The target is an FHA domain-containing protein from unclassified Gammaproteobacteria.

Target sequence: MAVLNLLVDDVVVKSFPLEKSGITIGRSPDCDIQIEESSVSSKHSRIEMIPNPIVAALTDIFIEDLGSMNGTWVNDEQTSRQIIQNKDRIRIAFTEFVLVTDVSGNLAKTTVML

Starting minibinder sequence: MSAEEKKIEKYKKLIKMAKEAFREYAKTLSPKQAKRNLKSVIKVLKEEFEANGIDLEDVEEEFEEMEEDILEELDELE

In silico complex, binder last:
């Protein structure tokens, strides 16, 4: 299972499960992941989940910019379309996420709630 | 050849087939993206082999050859 984790000051504040292909990201309330920031285009980016042609058990995840004003960025490089993988930092305009695809159930992920 | 040896040879052929298929797929990616995807492909392939009862030591050379050859080819494109 893959999730896109919204970061504020390097802290995950919300998680968006990637449960289908064609997940839209943007300011519009019609987007699957809505970002209510003026710097984000109505339809800003899209995530596609495509079976790998070599190993069907692997799903390749792509992010595609949909002609946004302020860009879609992967690890500080602007992109029109590319593969993204575990721990990649994705920035939609000025809103930052991290992609997590590694399902870990170990206790090392336990955090103290305030 | 024993049934186990025939099974191992079948899986060695699968690695060679995956290598060729990956070369074609890599043409649709940048070299950097292809390198990262190759690592994921090999990881999942190894997991599938283990799930089917293949000892990875029996196919280690084939996996090493696949990864090394493709990485070298991608390095030349950068």
């Amino acid at each position: 299972m893959a999730v896109l984790n919204l970061l504020v000051d390097d802290v995950v504040v919300k998680s968006f499960p990637l449960e289908k292909s064609g997940i839209t990201i943007g300011r519009s309330p019609d987007c699957d992941i809505q970002i209510e920031e003026s710097s984000v285009s109505s339809k800003h980016s899209r995530i596609e989940m495509i079976p790998n042609p070599i190993v069907a058990a692997l799903t390749d995840i792509f992010i595609e910019d949909l002609g946004s004003m302020n860009g879609t960025w992967v690890n500080d490089e602007q992109t029109s379309r590319q593969i993204i993988q575990n721990k990649d930092r994705i920035r939609i305009a000025f809103t930052e996420f991290v992609l997590v695809t590694d399902v870990s159930g170990n206790l090392a992920k336990t955090t103290v709630m305030l | 050849m024993s049934a186990e040896e025939k099974k191992i040879e079948k899986y060695k052929k699968l690695i060679k087939m995956a290598k060729e298929a990956f070369r074609e797929y890599a043409k649709t990616l940048s070299p950097k993206q292809a390198k990262r995807n190759l690592k994921s492909v090999i990881k999942v392939l190894k997991e599938e082999f283990e799930a089917n009862g293949i000892d990875l030591e029996d196919v280690e050379e084939e996996f090493e050859e696949m990864e090394e050859d493709i990485l070298e080819e991608l390095d030349e494109l950068e």

All structures and outcomes here are model predictions, and none has been checked by experiment.

## Trial 1

With the starting design as the reference, what does the replacement L45F do in the binder's second helix?

Result: Predicted affinity is essentially unchanged, and the reference stays. Leucine and phenylalanine both rest against target V55. The larger ring finds no new partner, suggesting that leucine already supplies the hydrophobic contact available here.

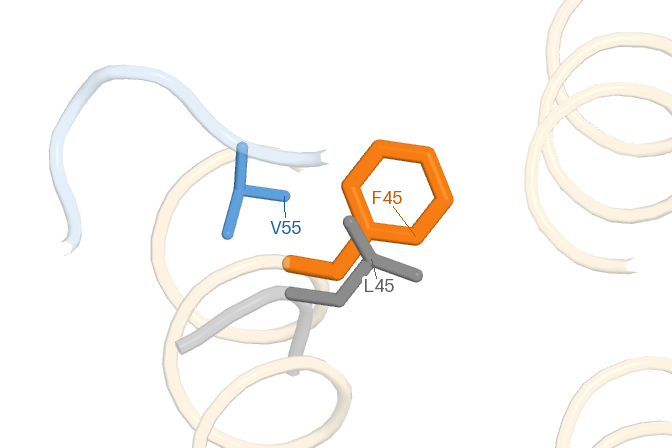
L45F beside target V55, with the old side chain in gray, the new one in orange and target residues in blue. Here and below, any dashes link polar atoms that lie close in one sampled model; the text counts only contacts that most of the models share.

## Trial 2

How does Y25W, in the binder's first helix, compare with the reference?

Result: The variant is predicted to bind much more weakly and is dropped. Binder Y25 lies against target P53 and I54 and hydrogen-bonds to target D60. With tryptophan, the binder cannot be placed reliably. The bulkier ring lacks tyrosine's hydroxyl, so both fit and hydrogen bonding may suffer.

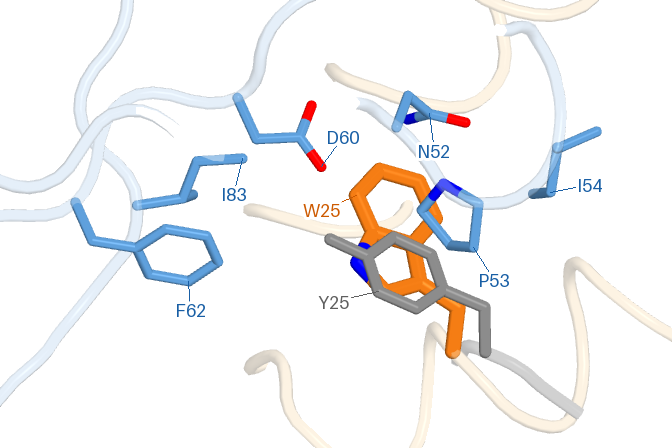
Y25W with target N52, P53, I54, D60, F62 and I83.

## Trial 3

What happens when N37S and E48F are made together in the second helix?

Result: Predicted affinity decreases sharply, so neither is kept. Binder S37 retains asparagine's hydrogen bonds to target N52 and D60 but loses its contact with I83. Binder E48 only grazed target V55 and A57, whereas F48 lies against T110 and V112.

The binder also shifts: its M17 meets target L114, and its Q33 and R36 hydrogen-bond to the target backbone at R81 and I83, respectively. New contacts evidently need not mean a better design, and the two replacements' effects cannot be separated.

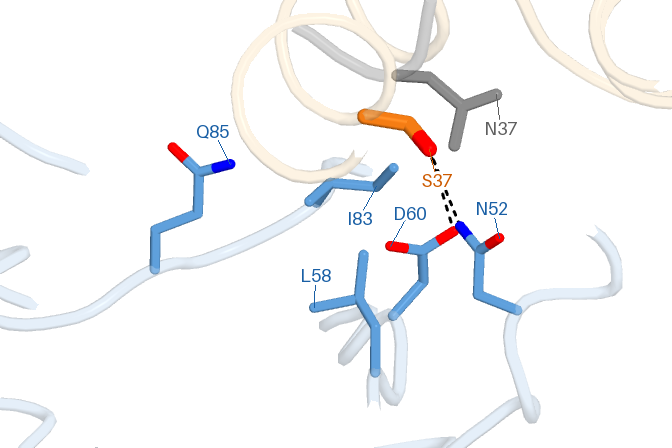
N37S with target N52, L58, D60, I83 and Q85.

## Trial 4

What follows from V41Y, which puts an aromatic ring in the second helix?

Result: Much weaker binding is predicted, and valine stays. Binder V41 nestles against target I54 and V55, while the tyrosine variant has no dependable modelled position. This nonpolar spot probably has too little room for the ring.

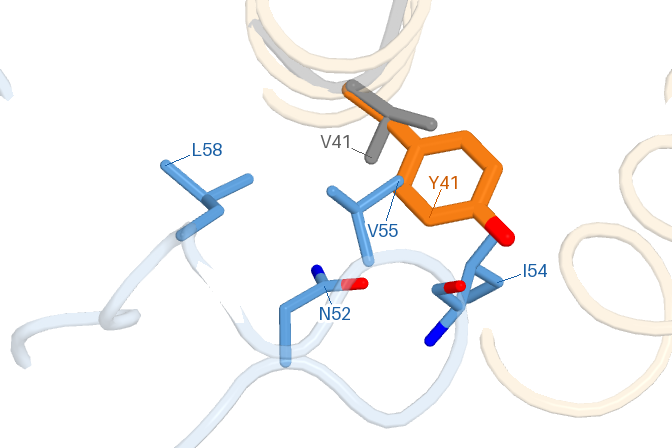
V41Y laid onto the earlier design's pose, with target N52, I54, V55 and L58.

## Trial 5

How does the binder respond to the charge reversal E48R?

Result: Predicted affinity falls steeply, and the reference stands. Binder E48 only skims target V55 and A57, and arginine makes no lasting contact with the target. So small a change in contacts does not explain the loss, though the altered charge may matter.

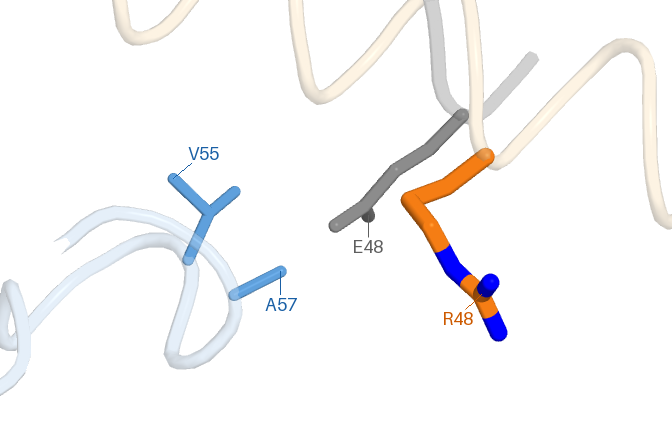
E48R near target V55 and A57.

## Trial 6

What is the effect of pairing Y25W with V44A in the second helix?

Result: The pair is predicted to bind far more weakly and is discarded. The reference uses Y25 against target P53, I54 and D60, and V44 against target V55; the variant's placement is uncertain. Y25W alone was already very costly, so this reveals little about alanine at position 44.

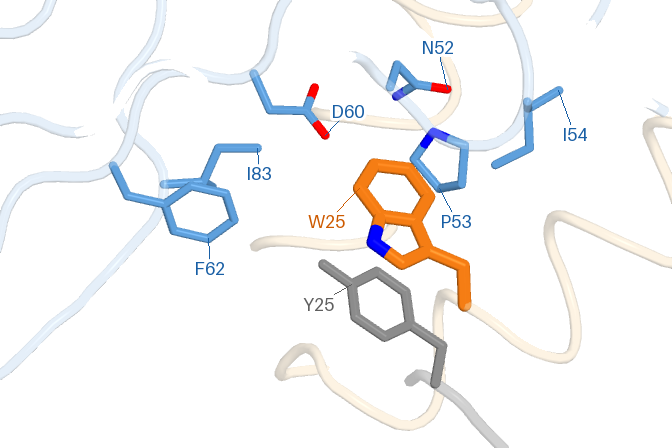
Y25W with target N52, P53, I54, D60, F62 and I83.

## Trial 7

What does S40D, an added negative charge in the second helix, do?

Result: The design is predicted to bind more tightly and becomes the reference. Binder S40 touches target L58, and aspartate keeps that contact while also reaching V103. Both partners are nonpolar and no salt bridge appears, so the benefit may come from the extra reach rather than the charge.

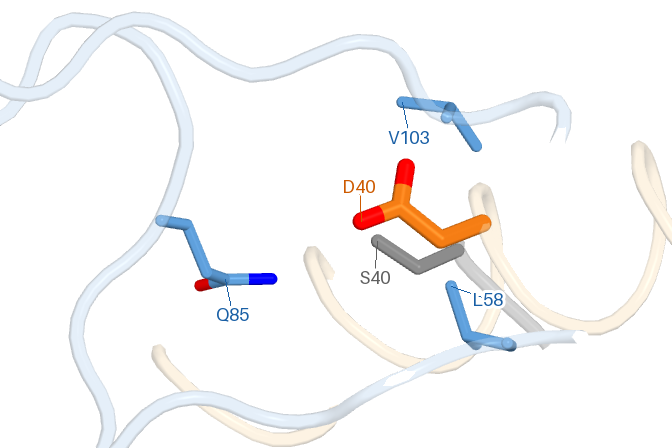
S40D with target L58, Q85 and V103.

## Trial 8

How does the S40D reference fare with A21G in the first helix and E48K in the second?

Result: Predicted affinity decreases, and both are set aside. Glycine, like alanine, only brushes target I54, but binder Y25 loses its contact with that residue. Lysine gives up glutamate's faint contact with target V55 and A57. Glycine may loosen the helix, and lysine repeats the charge reversal of E48R, so either could contribute.

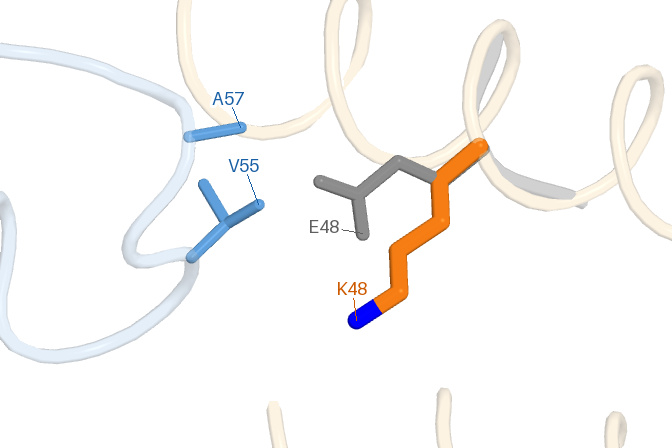
E48K near target V55 and A57.

## Trial 9

What comes of lengthening the binder's side chain with A21M?

Result: The variant is predicted to bind about as tightly as the reference, which is retained. Methionine settles against target I54, which alanine hardly reaches. Binder F22, Y25 and V41 already contact I54, perhaps leaving little to gain.

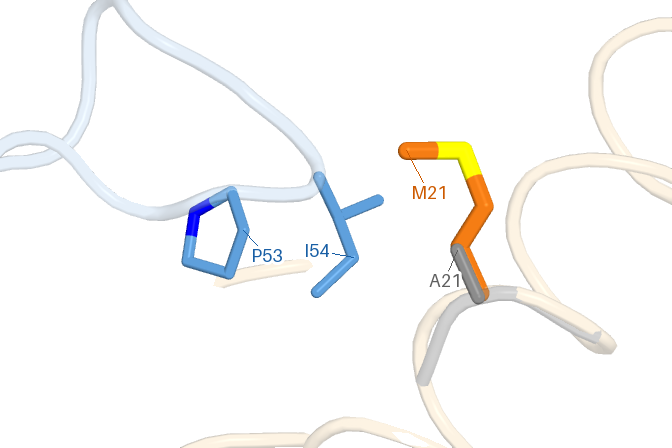
A21M with target P53 and I54.

## Trial 10

What do A21I and N37D, one in each of the first two helices, do together?

Result: A large decrease in affinity is predicted, and neither is carried forward. Binder A21 grazes target I54, and N37 hydrogen-bonds to target N52 and D60; the variant yields no trustworthy arrangement. Aspartate cannot donate a hydrogen bond as asparagine does and could repel D60. That makes N37D the likelier cause, though it is not tested alone.

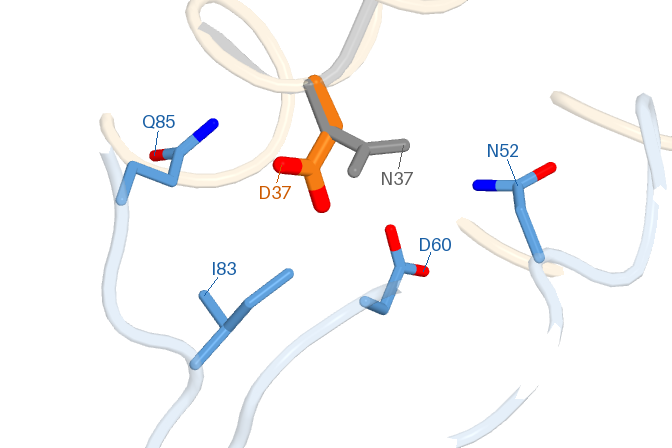
N37D laid onto the earlier design's pose, with target N52, D60, I83 and Q85.

## Trial 11

What is the consequence of shortening a second-helix side chain with K43A?

Result: The binder is predicted to bind more weakly, so lysine remains. Binder K43 lightly touches target V103, and alanine loses that contact. Lysine's long hydrocarbon stem or its charge may contribute more than this marginal contact suggests.

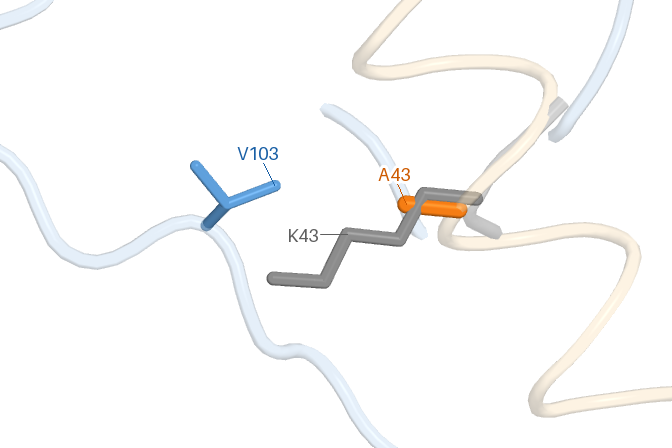
K43A near target V103.

## Trial 12

How does the conservative replacement V44L turn out?

Result: Predicted affinity drops substantially, and valine is kept. Both side chains contact target V55, L58 and V103. With leucine, however, binder N37 loses its hydrogen bond to target N52, and binder D40 loses touch with V103. The longer side chain may push the helix away from its other partners.

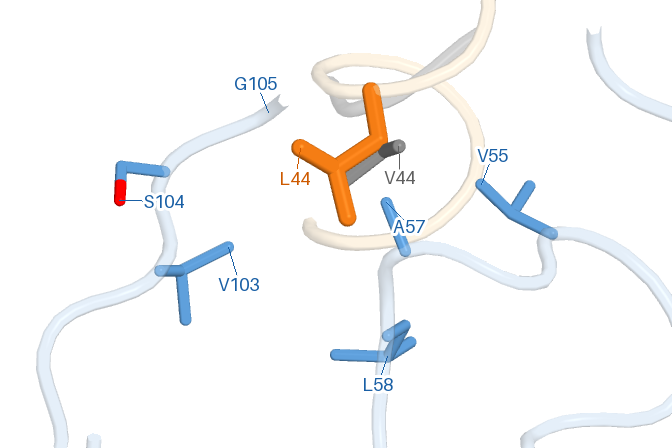
V44L with target V55, A57, L58, V103, S104 and G105.

## Trial 13

What happens when D40T and E47I remove two acidic side chains from the second helix?

Result: Weaker binding is predicted, and the reference holds. Binder T40 still meets target L58 but no longer V103. Binder E47 lay against target S104 and hydrogen-bonded to it, while isoleucine just brushes L107.

Binder L29 gains contact with target F62, but hydrogen bonds disappear from binder R36 to the target's N86 backbone and from binder N37 to target N52. Losing V103 fits the explanation offered for S40D, although either replacement could be responsible.

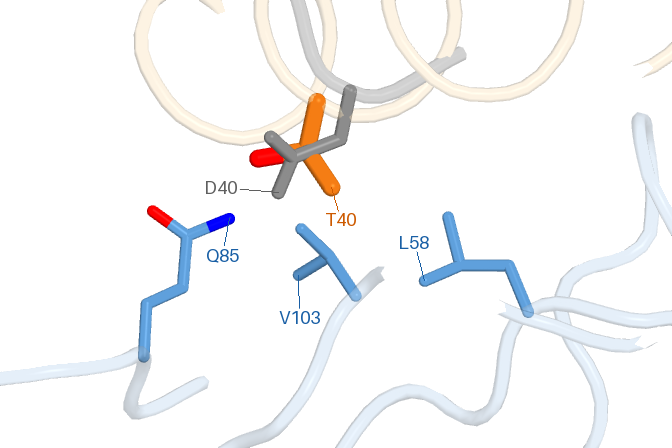
D40T with target L58, Q85 and V103.

## Trial 14

What does exchanging an aromatic ring for a branched side chain, F22I, do in the first helix?

Result: This variant is predicted to bind much more weakly and is not kept. Both residues contact target I54, so the contacts do not explain the outcome. The broad ring may cover I54 better or help brace the binder's helices.

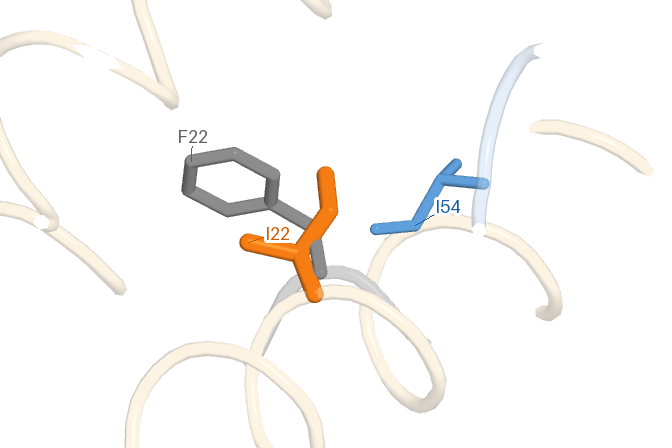
F22I beside target I54.

## Trial 15

How does A21V compare with the reference?

Result: Predicted affinity barely moves, and alanine stays. Valine turns a glancing contact with target I54 into a fuller one, as methionine did. Extra hydrophobic bulk at binder position 21 again appears to be tolerated without being rewarded.

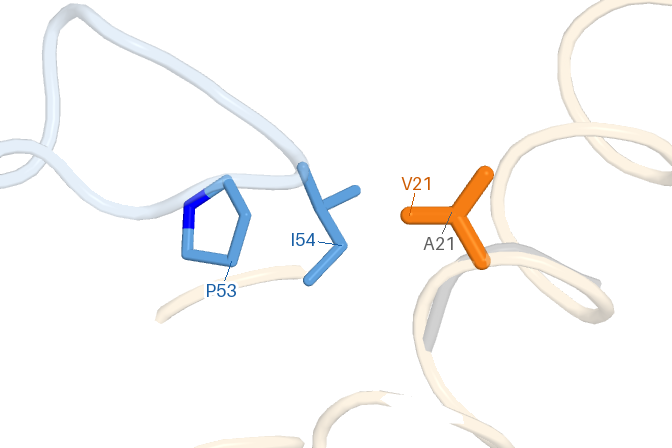
A21V with target P53 and I54.

## Trial 16

What is the effect of M17K in the first helix?

Result: Predicted affinity increases, and this design, carrying S40D and M17K, becomes the reference. Binder M17 has no persistent target contact, whereas lysine lies against target L114 at the end of the chain. Its hydrocarbon stem can plausibly cover the leucine while its charged tip stays in water.

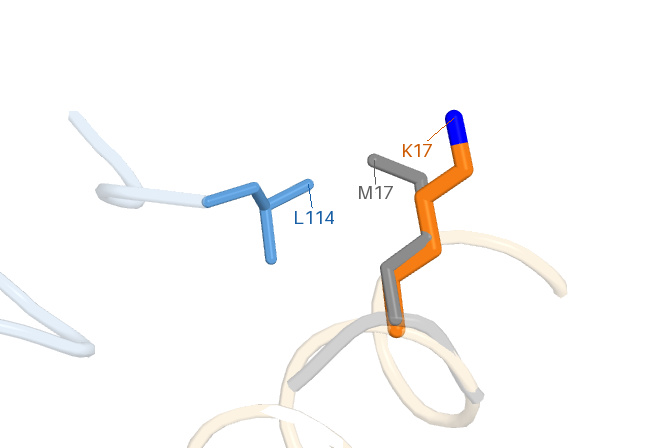
M17K beside target L114.

## Trial 17

How does the reference respond to V41W?

Result: Binding is predicted to be far weaker, and valine is retained. Binder V41 sits against target I54 in the reference, but tryptophan leaves the modelled binding position in doubt. Together with V41Y, this suggests a space too tight for large aromatic side chains.

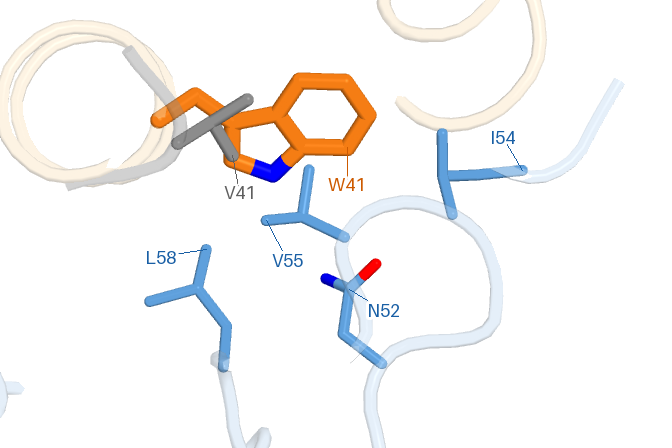
V41W with target N52, I54, V55 and L58.

## Trial 18

What does L29V do in the loop between the binder's first two helices?

Result: Predicted affinity decreases greatly, so the replacement is dropped. Binder L29 rests on target I83, and the valine variant cannot be positioned with confidence. Valine may be too short to reach, or its branching near the backbone may disturb the loop.

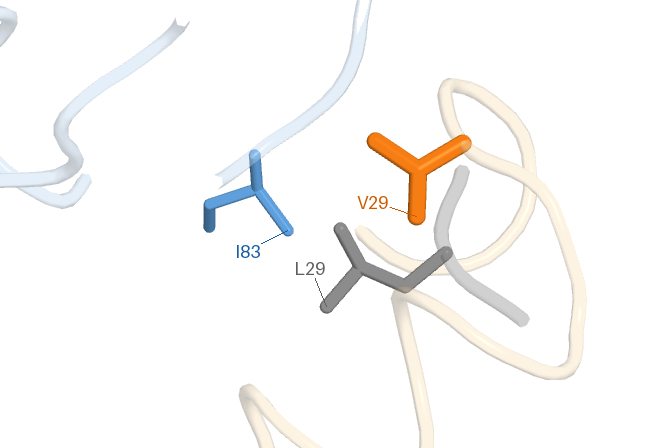
L29V beside target I83.

## Trial 19

What follows from combining E9A in the first helix with E47L in the second?

Result: The pair is predicted to bind more tightly and becomes the reference. Neither residue at binder position 9 makes a lasting target contact. Binder E47, here hydrogen-bonded to the backbone of target G105, gives way to a leucine that grazes L107. Binder V41 regains contact with target V55, while binder E48 loses contact with target T110.

Better seating against V55 or reduced negative charge might help, but the contacts offer no clear explanation, and neither replacement can be credited alone.

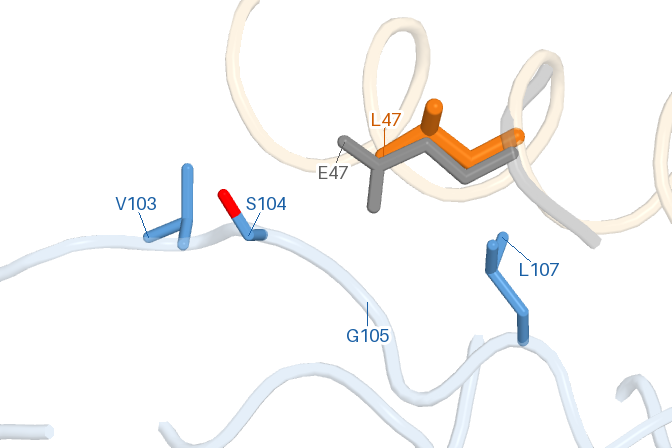
E47L with target V103, S104, G105 and L107.

## The final design

The best design carries E9A, M17K, S40D and E47L. It is predicted to bind much more tightly than the starting design, with a confidently modelled interface.

Final sequence: MSAEEKKIAKYKKLIKKAKEAFREYAKTLSPKQAKRNLKDVIKVLKLEFEANGIDLEDVEEEFEEMEEDILEELDELE

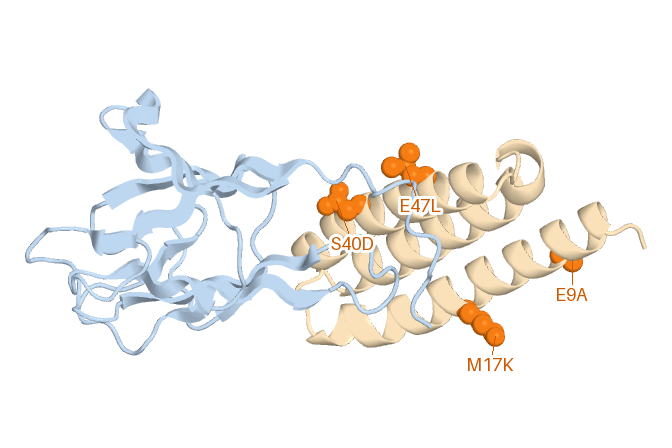
The final complex, with the target in pale blue, the binder in pale orange and side chains that differ from the start as orange spheres.

## What the target wants

The predictions favor a close hydrophobic fit around the target loop bearing P53, I54, V55, A57 and L58. On the binder, that means aromatic F22 and Y25, compact valines at 41 and 44, and leucine or phenylalanine at 45. Binder L29 and Q33 extend the interface to target I83.

The favored polar contacts are hydrogen bonds from binder Y25 to target D60 and from binder N37 to target N52 and D60. Binder R36, never varied, hydrogen-bonds to target Q85 and the N86 backbone and forms a salt bridge with D88. Around the edge, the predictions favor binder D40 and K43 beside target V103, lysine at binder position 17, and A9 with L47 as a pair.

They argue against extra bulk at binder positions 25, 41 and 44, smaller side chains at 22, 29 and 43, and a positive charge at 48. Replacing N37 also looks risky, although it was only changed alongside other residues. Enlarging binder A21 adds contact but no predicted affinity.